# Fitting an antibody Fv to the helix and loop surface of a four helix bundle

The site on this bacterial four helix bundle protein poses a mixed chemical problem. Bulky aromatic side chains lie among acids, arginines and a short loop with accessible backbone groups. A binder has to cover the greasy parts while finding partners for the polar groups it takes away from water.

Target: MAHLKLDELVVYRRSEELADHCWNLVWAWDSFARETVGRQLIRAADSIGANIAEGFGRASTADNQRFVRIARGSLYEVRHFLRRADARGLVGEREKKRLREITCELPRLLNGYLRSLKCASVVAEQGP

Starting Fv: VH: QVQLQQSGADLVRPGASVKLSCTASGFGYKLLDVHWVKQRPEQGLEWIGRIDAYFPEIKYAPKFQDKATLTADTSSNTAYLQLSSLTSEDTAVYYCGRANALDSWGQGTTLTVSS VL: DIVMTQSQKLMSTSVGDRVSITCKASQIVDKYLAWYQQKPGQSPKPLIYLTSTQHTGVPDRFTGSGSGTDFTLTINNVQSDDLADYFCLQQGNQPYTFGAGTKLELK

Predicted structure:
Amino acid sequence: MAHLKLDELVVYRRSEELADHCWNLVWAWDSFARETVGRQLIRAADSIGANIAEGFGRASTADNQRFVRIARGSLYEVRHFLRRADARGLVGEREKKRLREITCELPRLLNGYLRSLKCASVVAEQGP
Amino acid sequence: QVQLQQSGADLVRPGASVKLSCTASGFGYKLLDVHWVKQRPEQGLEWIGRIDAYFPEIKYAPKFQDKATLTADTSSNTAYLQLSSLTSEDTAVYYCGRANALDSWGQGTTLTVSS
Amino acid sequence: DIVMTQSQKLMSTSVGDRVSITCKASQIVDKYLAWYQQKPGQSPKPLIYLTSTQHTGVPDRFTGSGSGTDFTLTINNVQSDDLADYFCLQQGNQPYTFGAGTKLELK
Repeated sequence: MAHLKLDELVVYRRSEELADHCWNLVWAWDSFARETVGRQLIRAADSIGANIAEGFGRASTADNQRFVRIARGSLYEVRHFLRRADARGLVGEREKKRLREITCELPRLLNGYLRSLKCASVVAEQGP
Repeated sequence: QVQLQQSGADLVRPGASVKLSCTASGFGYKLLDVHWVKQRPEQGLEWIGRIDAYFPEIKYAPKFQDKATLTADTSSNTAYLQLSSLTSEDTAVYYCGRANALDSWGQGTTLTVSS
Repeated sequence: DIVMTQSQKLMSTSVGDRVSITCKASQIVDKYLAWYQQKPGQSPKPLIYLTSTQHTGVPDRFTGSGSGTDFTLTINNVQSDDLADYFCLQQGNQPYTFGAGTKLELK
């Protein structure tokens, strides 16, 4: 069962935390890196939370699940751009550790949220 | 890893000009985004300006706009700070720093302006 | 220009203490505040950017906090190696401006 408020949803809060870490990482870069891989990373990172929020505002559970899967896709884009940034020497060891922790946890949270929506949808459709 | 190597100490007369350099090293690295900072004991640290050699853009602090000229040579991975019409007020240590966060600094160049 | 005020010019402390160095901006600079350490004869070393984000290689005992105009660098468990000058830098508006510095010495 989803929370009553968006900002109490753990997966949403963790997506915001990931996006903030990506922002702080990119902000520090030279302008070429910020305007190329940086733009792509920030866009992808912010898309995770944006899609969770969009799904949360939808009337049907099926629409919600669709947007959560789009958010999961954006998470894989973030992992791609972080991998490219790291290959280009743009990610220090401290940032790598911090980002690895969140990017490893967030897929599990997204999948758990999807499962909770499936369970809620089946119960609601069956009724009492 | 990026290392910034600055030109050596210089002693110059009032009225002259000087060109200080900052060269980045590291395989495959390009020095594209460089800040310059002036340090005097009584005045502390002062941001002179920034040069982006790629998109090209140069920004100066207003007090240095008529004193400093920032240039870069991307082929030699070197940024330059030229100071003109030197006075005793220009006696200082000058630093270069890279990227938006100033995450690497050169060792500094001591400039002495003496008559 | 934004004036950055470090009201404490000199602070004396002991090994193991917690020290807080403050920096106040004359205008809102949001989170665009950095901290640097400088030892005699050396170039500044970066510690913190964006108020609270530690640079790679900075010991965890250095933390930053604050927002808007009021900012703090906290050094936990002070070590003798922390004898240095500490400067804040605002990057919220150009020209970027530094505080005058706070010298940390051991008793």

The structures are computed, and so is the direction of each change in binding, with no experiment to confirm either. Numbering runs sequentially along each chain instead of following an antibody scheme. Binder residues carry VH or VL, and all others belong to the target.

At the start, VH meets the stretch from W27 to E35, while VL covers N24, W27 and A28 and reaches R94 and E95. Each design is built on and compared with the best so far, the incumbent.

## 1. VH Y54W with VL Y49R, L50I and T56S

Together these mutations are predicted to diminish binding sharply. No reliable pose emerges, so only the old contacts can guide us. VH Y54 rests against F32, VL L50 against N24 and W27, and VL T56 hydrogen-bonds to E95. The framework residue VL Y49 covers N24, W27 and A28 and bonds to the N24 backbone. Replacing that ring with a flexible cation is a plausible cause, but the blame cannot be assigned. The starting Fv stays.

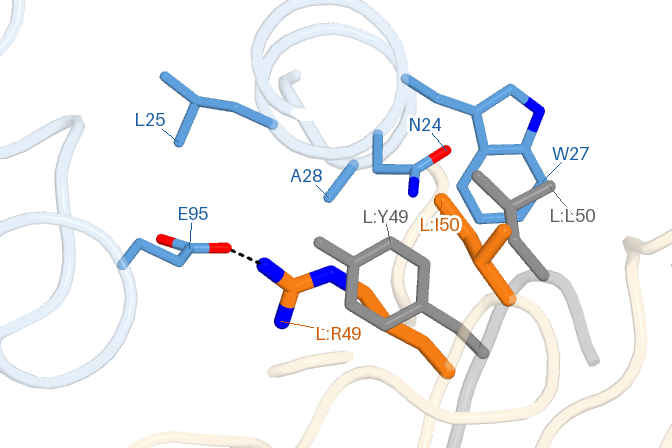
VL Y49R and L50I near target N24, W27 and A28, with old side chains in gray, new ones in orange and target residues in blue. Here and below, any dashes link polar atoms that lie close in one sampled model; the text counts only contacts that most of the models share.

## 2. VH F55K

This is a far better predicted binder and becomes the incumbent. In CDR-H2, the phenylalanine lies against S31 and E35. With lysine there, neighboring VH Y54 picks up both contacts. A cation plausibly suits the surroundings of acidic E35 better than a hydrophobic ring does. However, this model shows no salt bridge from the lysine and puts it near the like charge of R34, so the contacts only partly explain the gain.

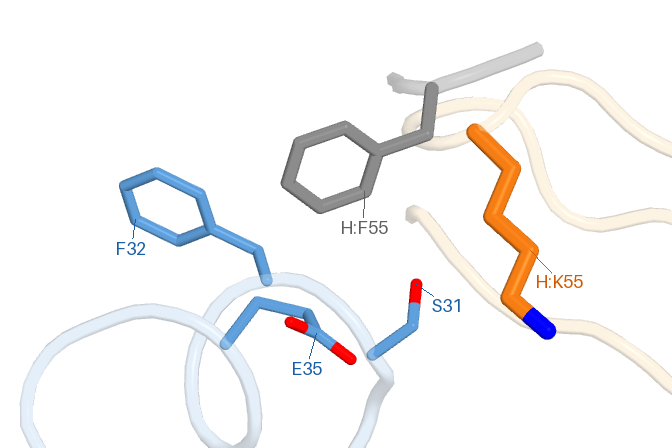
VH F55K beside target S31, F32 and E35.

## 3. VH G28P, L32S and A53V with VL Y32F

The set is predicted to boost binding, and all four mutations carry forward. In CDR-H1, VH L32 offers only nonpolar contact with F32. Serine keeps that contact and adds hydrogen bonds to D30 and the backbone of S31 and F32, as a small hydroxyl can beside a loop.

In CDR-L1, VL F32 reaches both W23 and W27, where tyrosine meets only W27. VL K31 and VL L50 also gain contact with W23, although VH Y54 loses S31. VH positions 28 and 53 make no lasting contact before or after. Either the new hydrogen bonds or the wider tryptophan coverage could be responsible.

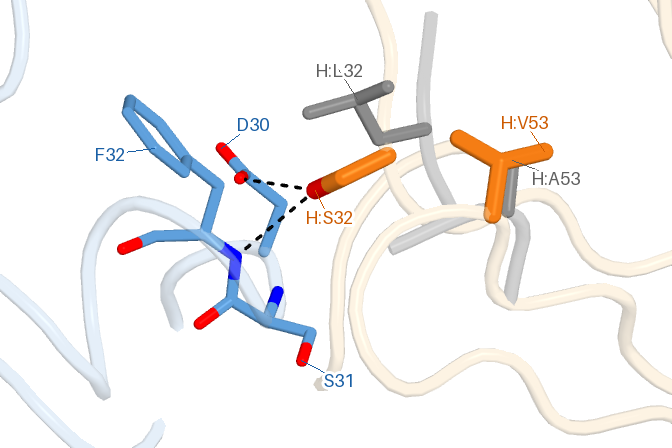
VH L32S and A53V with target D30, S31 and F32.

## 4. VH K55R, N100Y and D103I with VL L50F

Predicted binding falls steeply, and design 3 remains the incumbent. VH N100 in CDR-H3 nestles against W27, A28 and R34, hydrogen-bonds to the W27 backbone, and pairs its own backbone with those of A28 and W29. Tyrosine still touches W27 and R34 but makes none of those bonds. VH A101 loses its backbone bond to A28 too, and VL K31 lets go of W23 and N24.

VH R55 gains a salt bridge to E35, VL F50 keeps the leucine's partners, and VH position 103 grazes A28 either way. The disrupted backbone network is the likeliest explanation, though it is not tested alone here.

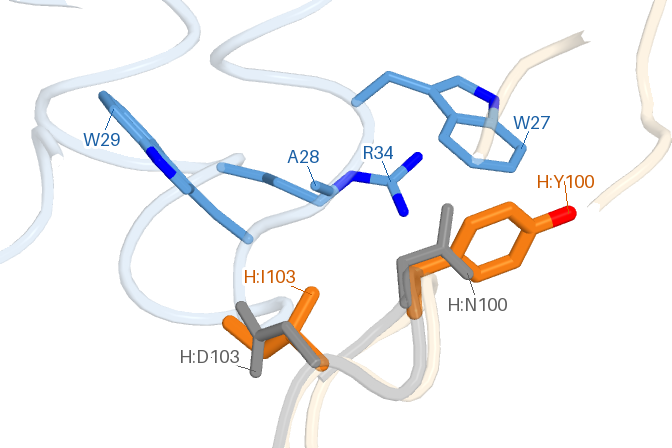
VH N100Y and D103I near target W27, A28, W29 and R34.

## 5. VH Y29F, L102I and D103N with VL Y96L

The result is a better predicted binder, which takes over as incumbent. None of the four new side chains makes steady contact with the target. VH position 29 gives up its contact with F32, VH position 103 no longer brushes A28, and the other two have no contact to lose.

The changes appear among the neighbors. VH L31 now lies against F32, while VH D33 gains contact with S31 and a backbone hydrogen bond to D30. VH K55 escapes the charge of R34, although VH S32 loses its bond to D30 and VH Y54 leaves E35. The loops may be settling differently, but no single mutation can take credit.

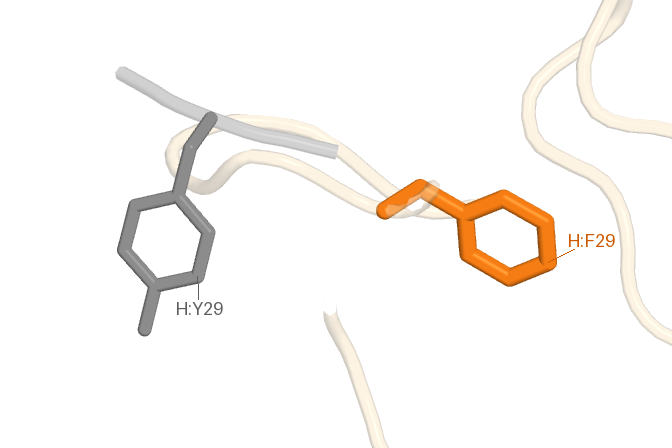
VH Y29F, with the old binder laid onto the new pose and no target residue close enough to draw.

## 6. VL T56D

Predicted binding is essentially unchanged, so the incumbent stands. This CDR-L2 threonine hydrogen-bonds to E95 and to the backbone of E93 and R94. Aspartate keeps the backbone bonds, loses the E95 bond, and settles against G92 and E93. The retained bonds may be why an acid is tolerated between two glutamates.

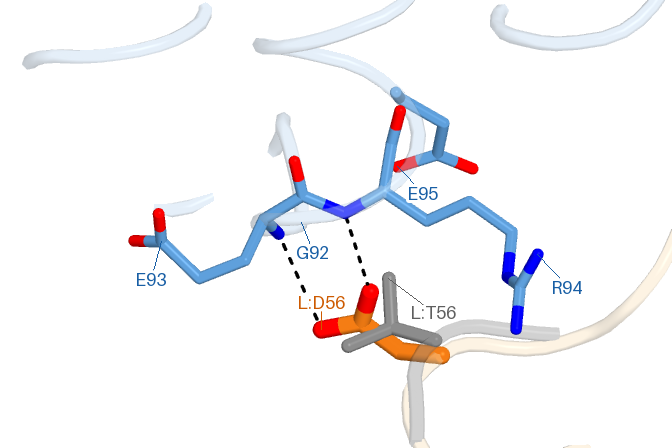
VL T56D beside target G92, E93, R94 and E95.

## 7. VH L31M and N100D with VL F32V and Y49N

This combination is a much poorer predicted binder and is dropped. The pose shifts. VH D100 forms a salt bridge with R34 in place of the asparagine's backbone network, and VH D33 loses its own bridge to R34.

Both VL mutations remove aromatic rings. VL V32 keeps W27 but loses W23, and VL N49 only skims A28 where tyrosine spans three residues. VL K31 also loses W23 and N24, while VH M31 preserves the contact with F32. With losses on both chains, there are several possible causes.

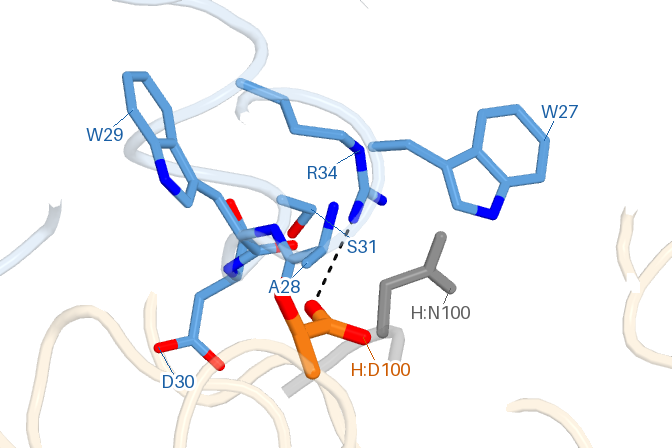
VH N100D with target W27 through S31 and R34.

## 8. VL N93S

The swap makes no appreciable difference to predicted binding and is not kept. Neither asparagine nor serine at this CDR-L3 position has a lasting contact with the target, so a neutral result is unsurprising.

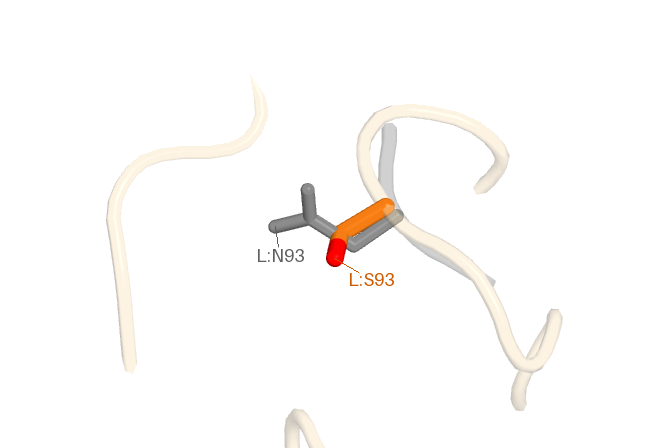
VL N93S, with no target residue close enough to draw.

## 9. VH L31F, Y54F and R98G with VL L50D

These mutations are predicted to diminish binding greatly, leaving design 5 in place. The model finds no dependable pose. In the incumbent, VH L31 and VH Y54 both touch F32, VH R98 forms a salt bridge with D30, and VL L50 lies across W23, N24 and W27. Glycine cannot make that bridge, and aspartate would put a charge against two tryptophans. Both look costly, but that is inference from the old structure.

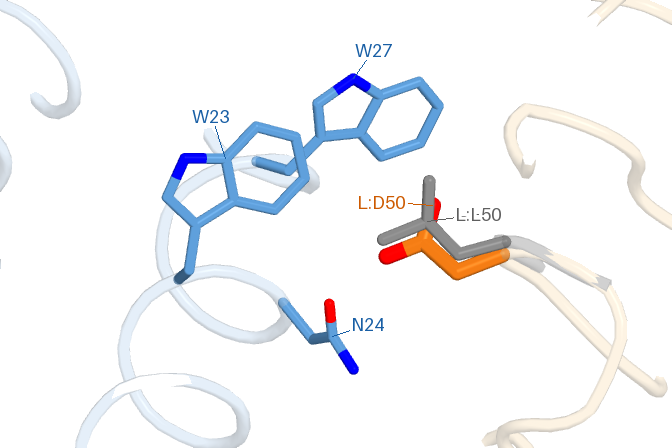
VL L50D laid onto the earlier design's pose, near target W23, N24 and W27.

## 10. VH N103D

Restoring the original aspartate leaves predicted binding about level, and the incumbent keeps asparagine. The acid brushes A28, which asparagine does not, and VL T53 loses its hydrogen bond to N24. This suggests that VH D103N contributes little to the gain in design 5.

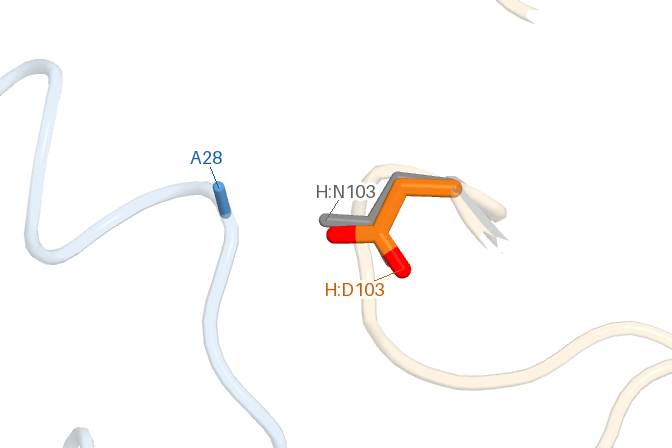
VH N103D near target A28.

## 11. VH N100D

On its own, this mutation yields a far poorer predicted binder and is rejected. Aspartate again forms a salt bridge with R34 and loses the bonds to W27, A28 and W29. VH D33 loses its bridge to R34, though it gains a bond to S31, and VH A101 loses its backbone bond to A28. VH R50 ends up near the like charge of R34.

Asparagine and aspartate have nearly the same shape, but only the amide can donate a hydrogen bond to a backbone carbonyl. Tyrosine in design 4 also loses this network, which points to the small amide as an anchor for the loop. This mutation could account for much of the loss in design 7, without clearing its companions.

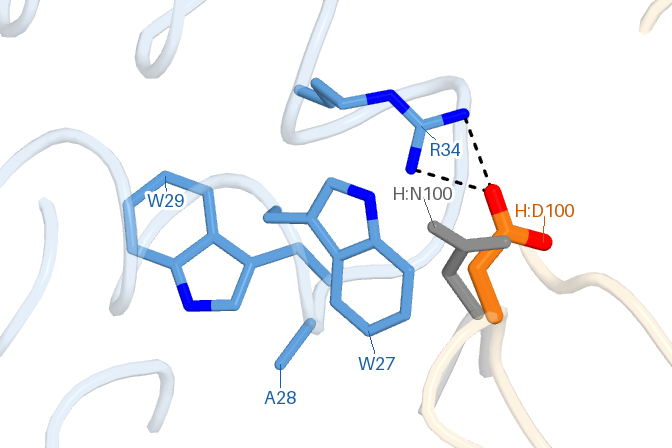
VH N100D beside target W27, A28, W29 and R34.

## 12. VH D33Q

Glutamine is predicted to diminish binding, so aspartate stays. VH D33 forms a salt bridge with R34, bonds to the S31 backbone, and fits against D30 and S31. Glutamine retains only the backbone hydrogen bond to D30. Removing the charge relieves a possible repulsion from D30, but the short acid's interactions apparently outweigh that relief.

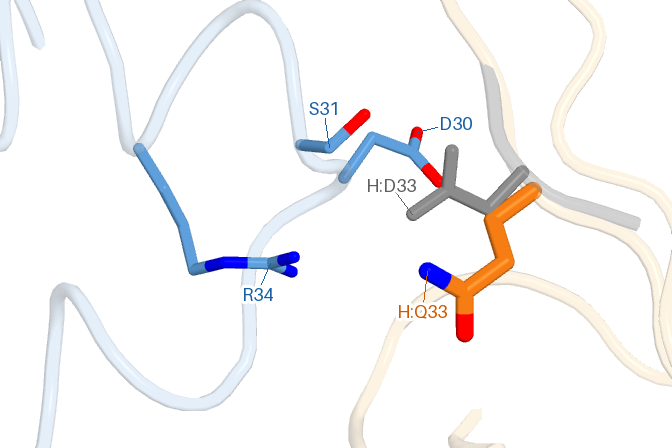
VH D33Q with target D30, S31 and R34.

## 13. VL T53N

This design is roughly as good a predicted binder as the incumbent and does not replace it. The CDR-L2 threonine hydrogen-bonds to N24, whereas asparagine simply rests against it. VL Y49 exchanges its bond to the N24 backbone for one to E95. These small trades seem to balance.

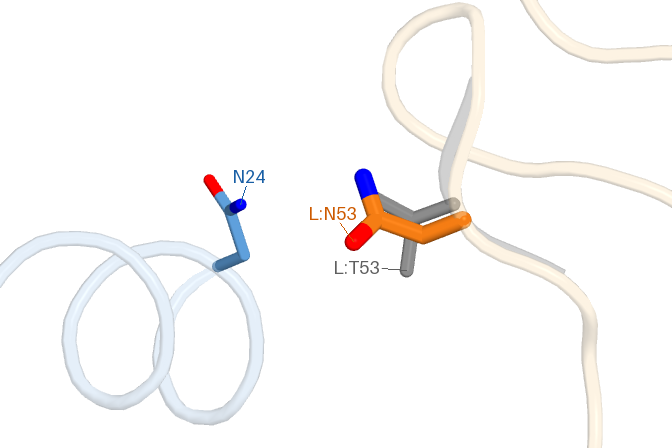
VL T53N beside target N24.

## 14. VH L31F, S32Y, Y54H and R98D

The outcome is a poorer predicted binder, and the set is discarded. VH H54 keeps F32 and adds contact with S31 and a hydrogen bond to E35. VH D33 also gains a bond to S31, and VH position 32 only grazes D30 before and after.

Against that, VH F31 loses the leucine's contact with F32, and reversing the charge at VH position 98 removes the salt bridge to D30. Design 9 also replaces VH L31 and VH R98 and fares poorly, but neither design separates their effects.

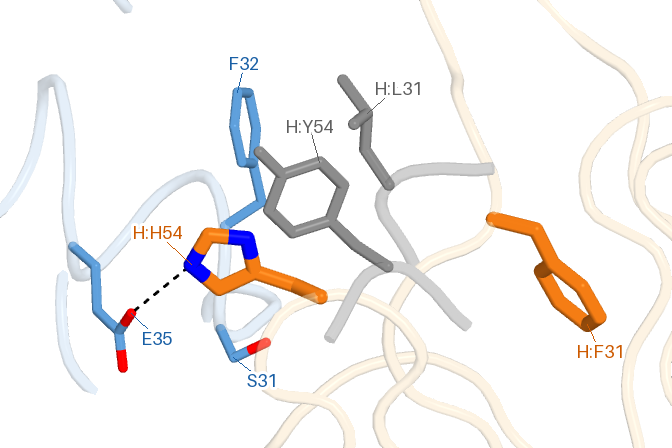
VH Y54H and L31F near target S31, F32 and E35.

## The resulting Fv

Design 5 is the best overall, a far better predicted binder than the start, with a confidently modelled interface. It carries VH G28P, Y29F, L32S, A53V, F55K, L102I and D103N, plus VL Y32F and Y96L.

Final Fv: VH: QVQLQQSGADLVRPGASVKLSCTASGFPFKLSDVHWVKQRPEQGLEWIGRIDVYKPEIKYAPKFQDKATLTADTSSNTAYLQLSSLTSEDTAVYYCGRANAINSWGQGTTLTVSS VL: DIVMTQSQKLMSTSVGDRVSITCKASQIVDKFLAWYQQKPGQSPKPLIYLTSTQHTGVPDRFTGSGSGTDFTLTINNVQSDDLADYFCLQQGNQPLTFGAGTKLELK

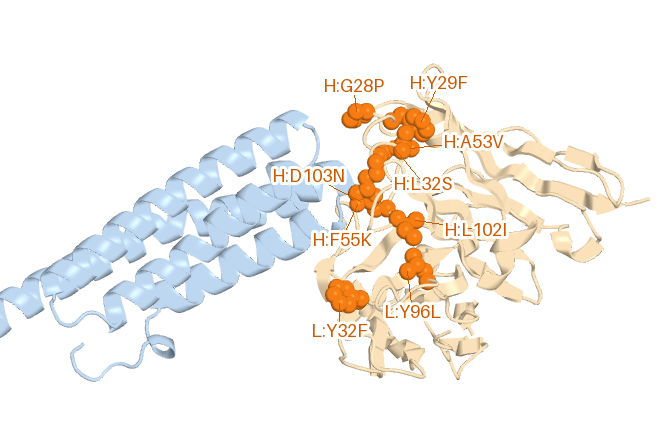
The final complex, with the target in pale blue, the binder in pale orange and side chains that differ from the start as orange spheres.

## What this target wants

The predictions favor a binder that satisfies the backbone from W27 to S31. The firmest evidence is for a small neutral amide at VH N100 and a short acid at VH D33, which also pairs with R34. At VH position 55 they favor lysine over phenylalanine, and in the final model it forms a salt bridge with E35.

Evidence from combined mutations supports a cation at VH R98 facing D30, with VH L31 and VH Y54 covering F32. It also supports aromatic or aliphatic side chains at VL F32, VL Y49 and VL L50 over the patch formed by W23, W27 and A28. The polar contacts of CDR-L2 are more forgiving, at least for the swaps tried at VL positions 53 and 56.

The changes to avoid, on these predictions, are neutralizing VH D33, probably placing charged or small polar residues over the tryptophan patch, and above all trading the hydrogen bonds of VH N100 for a salt bridge.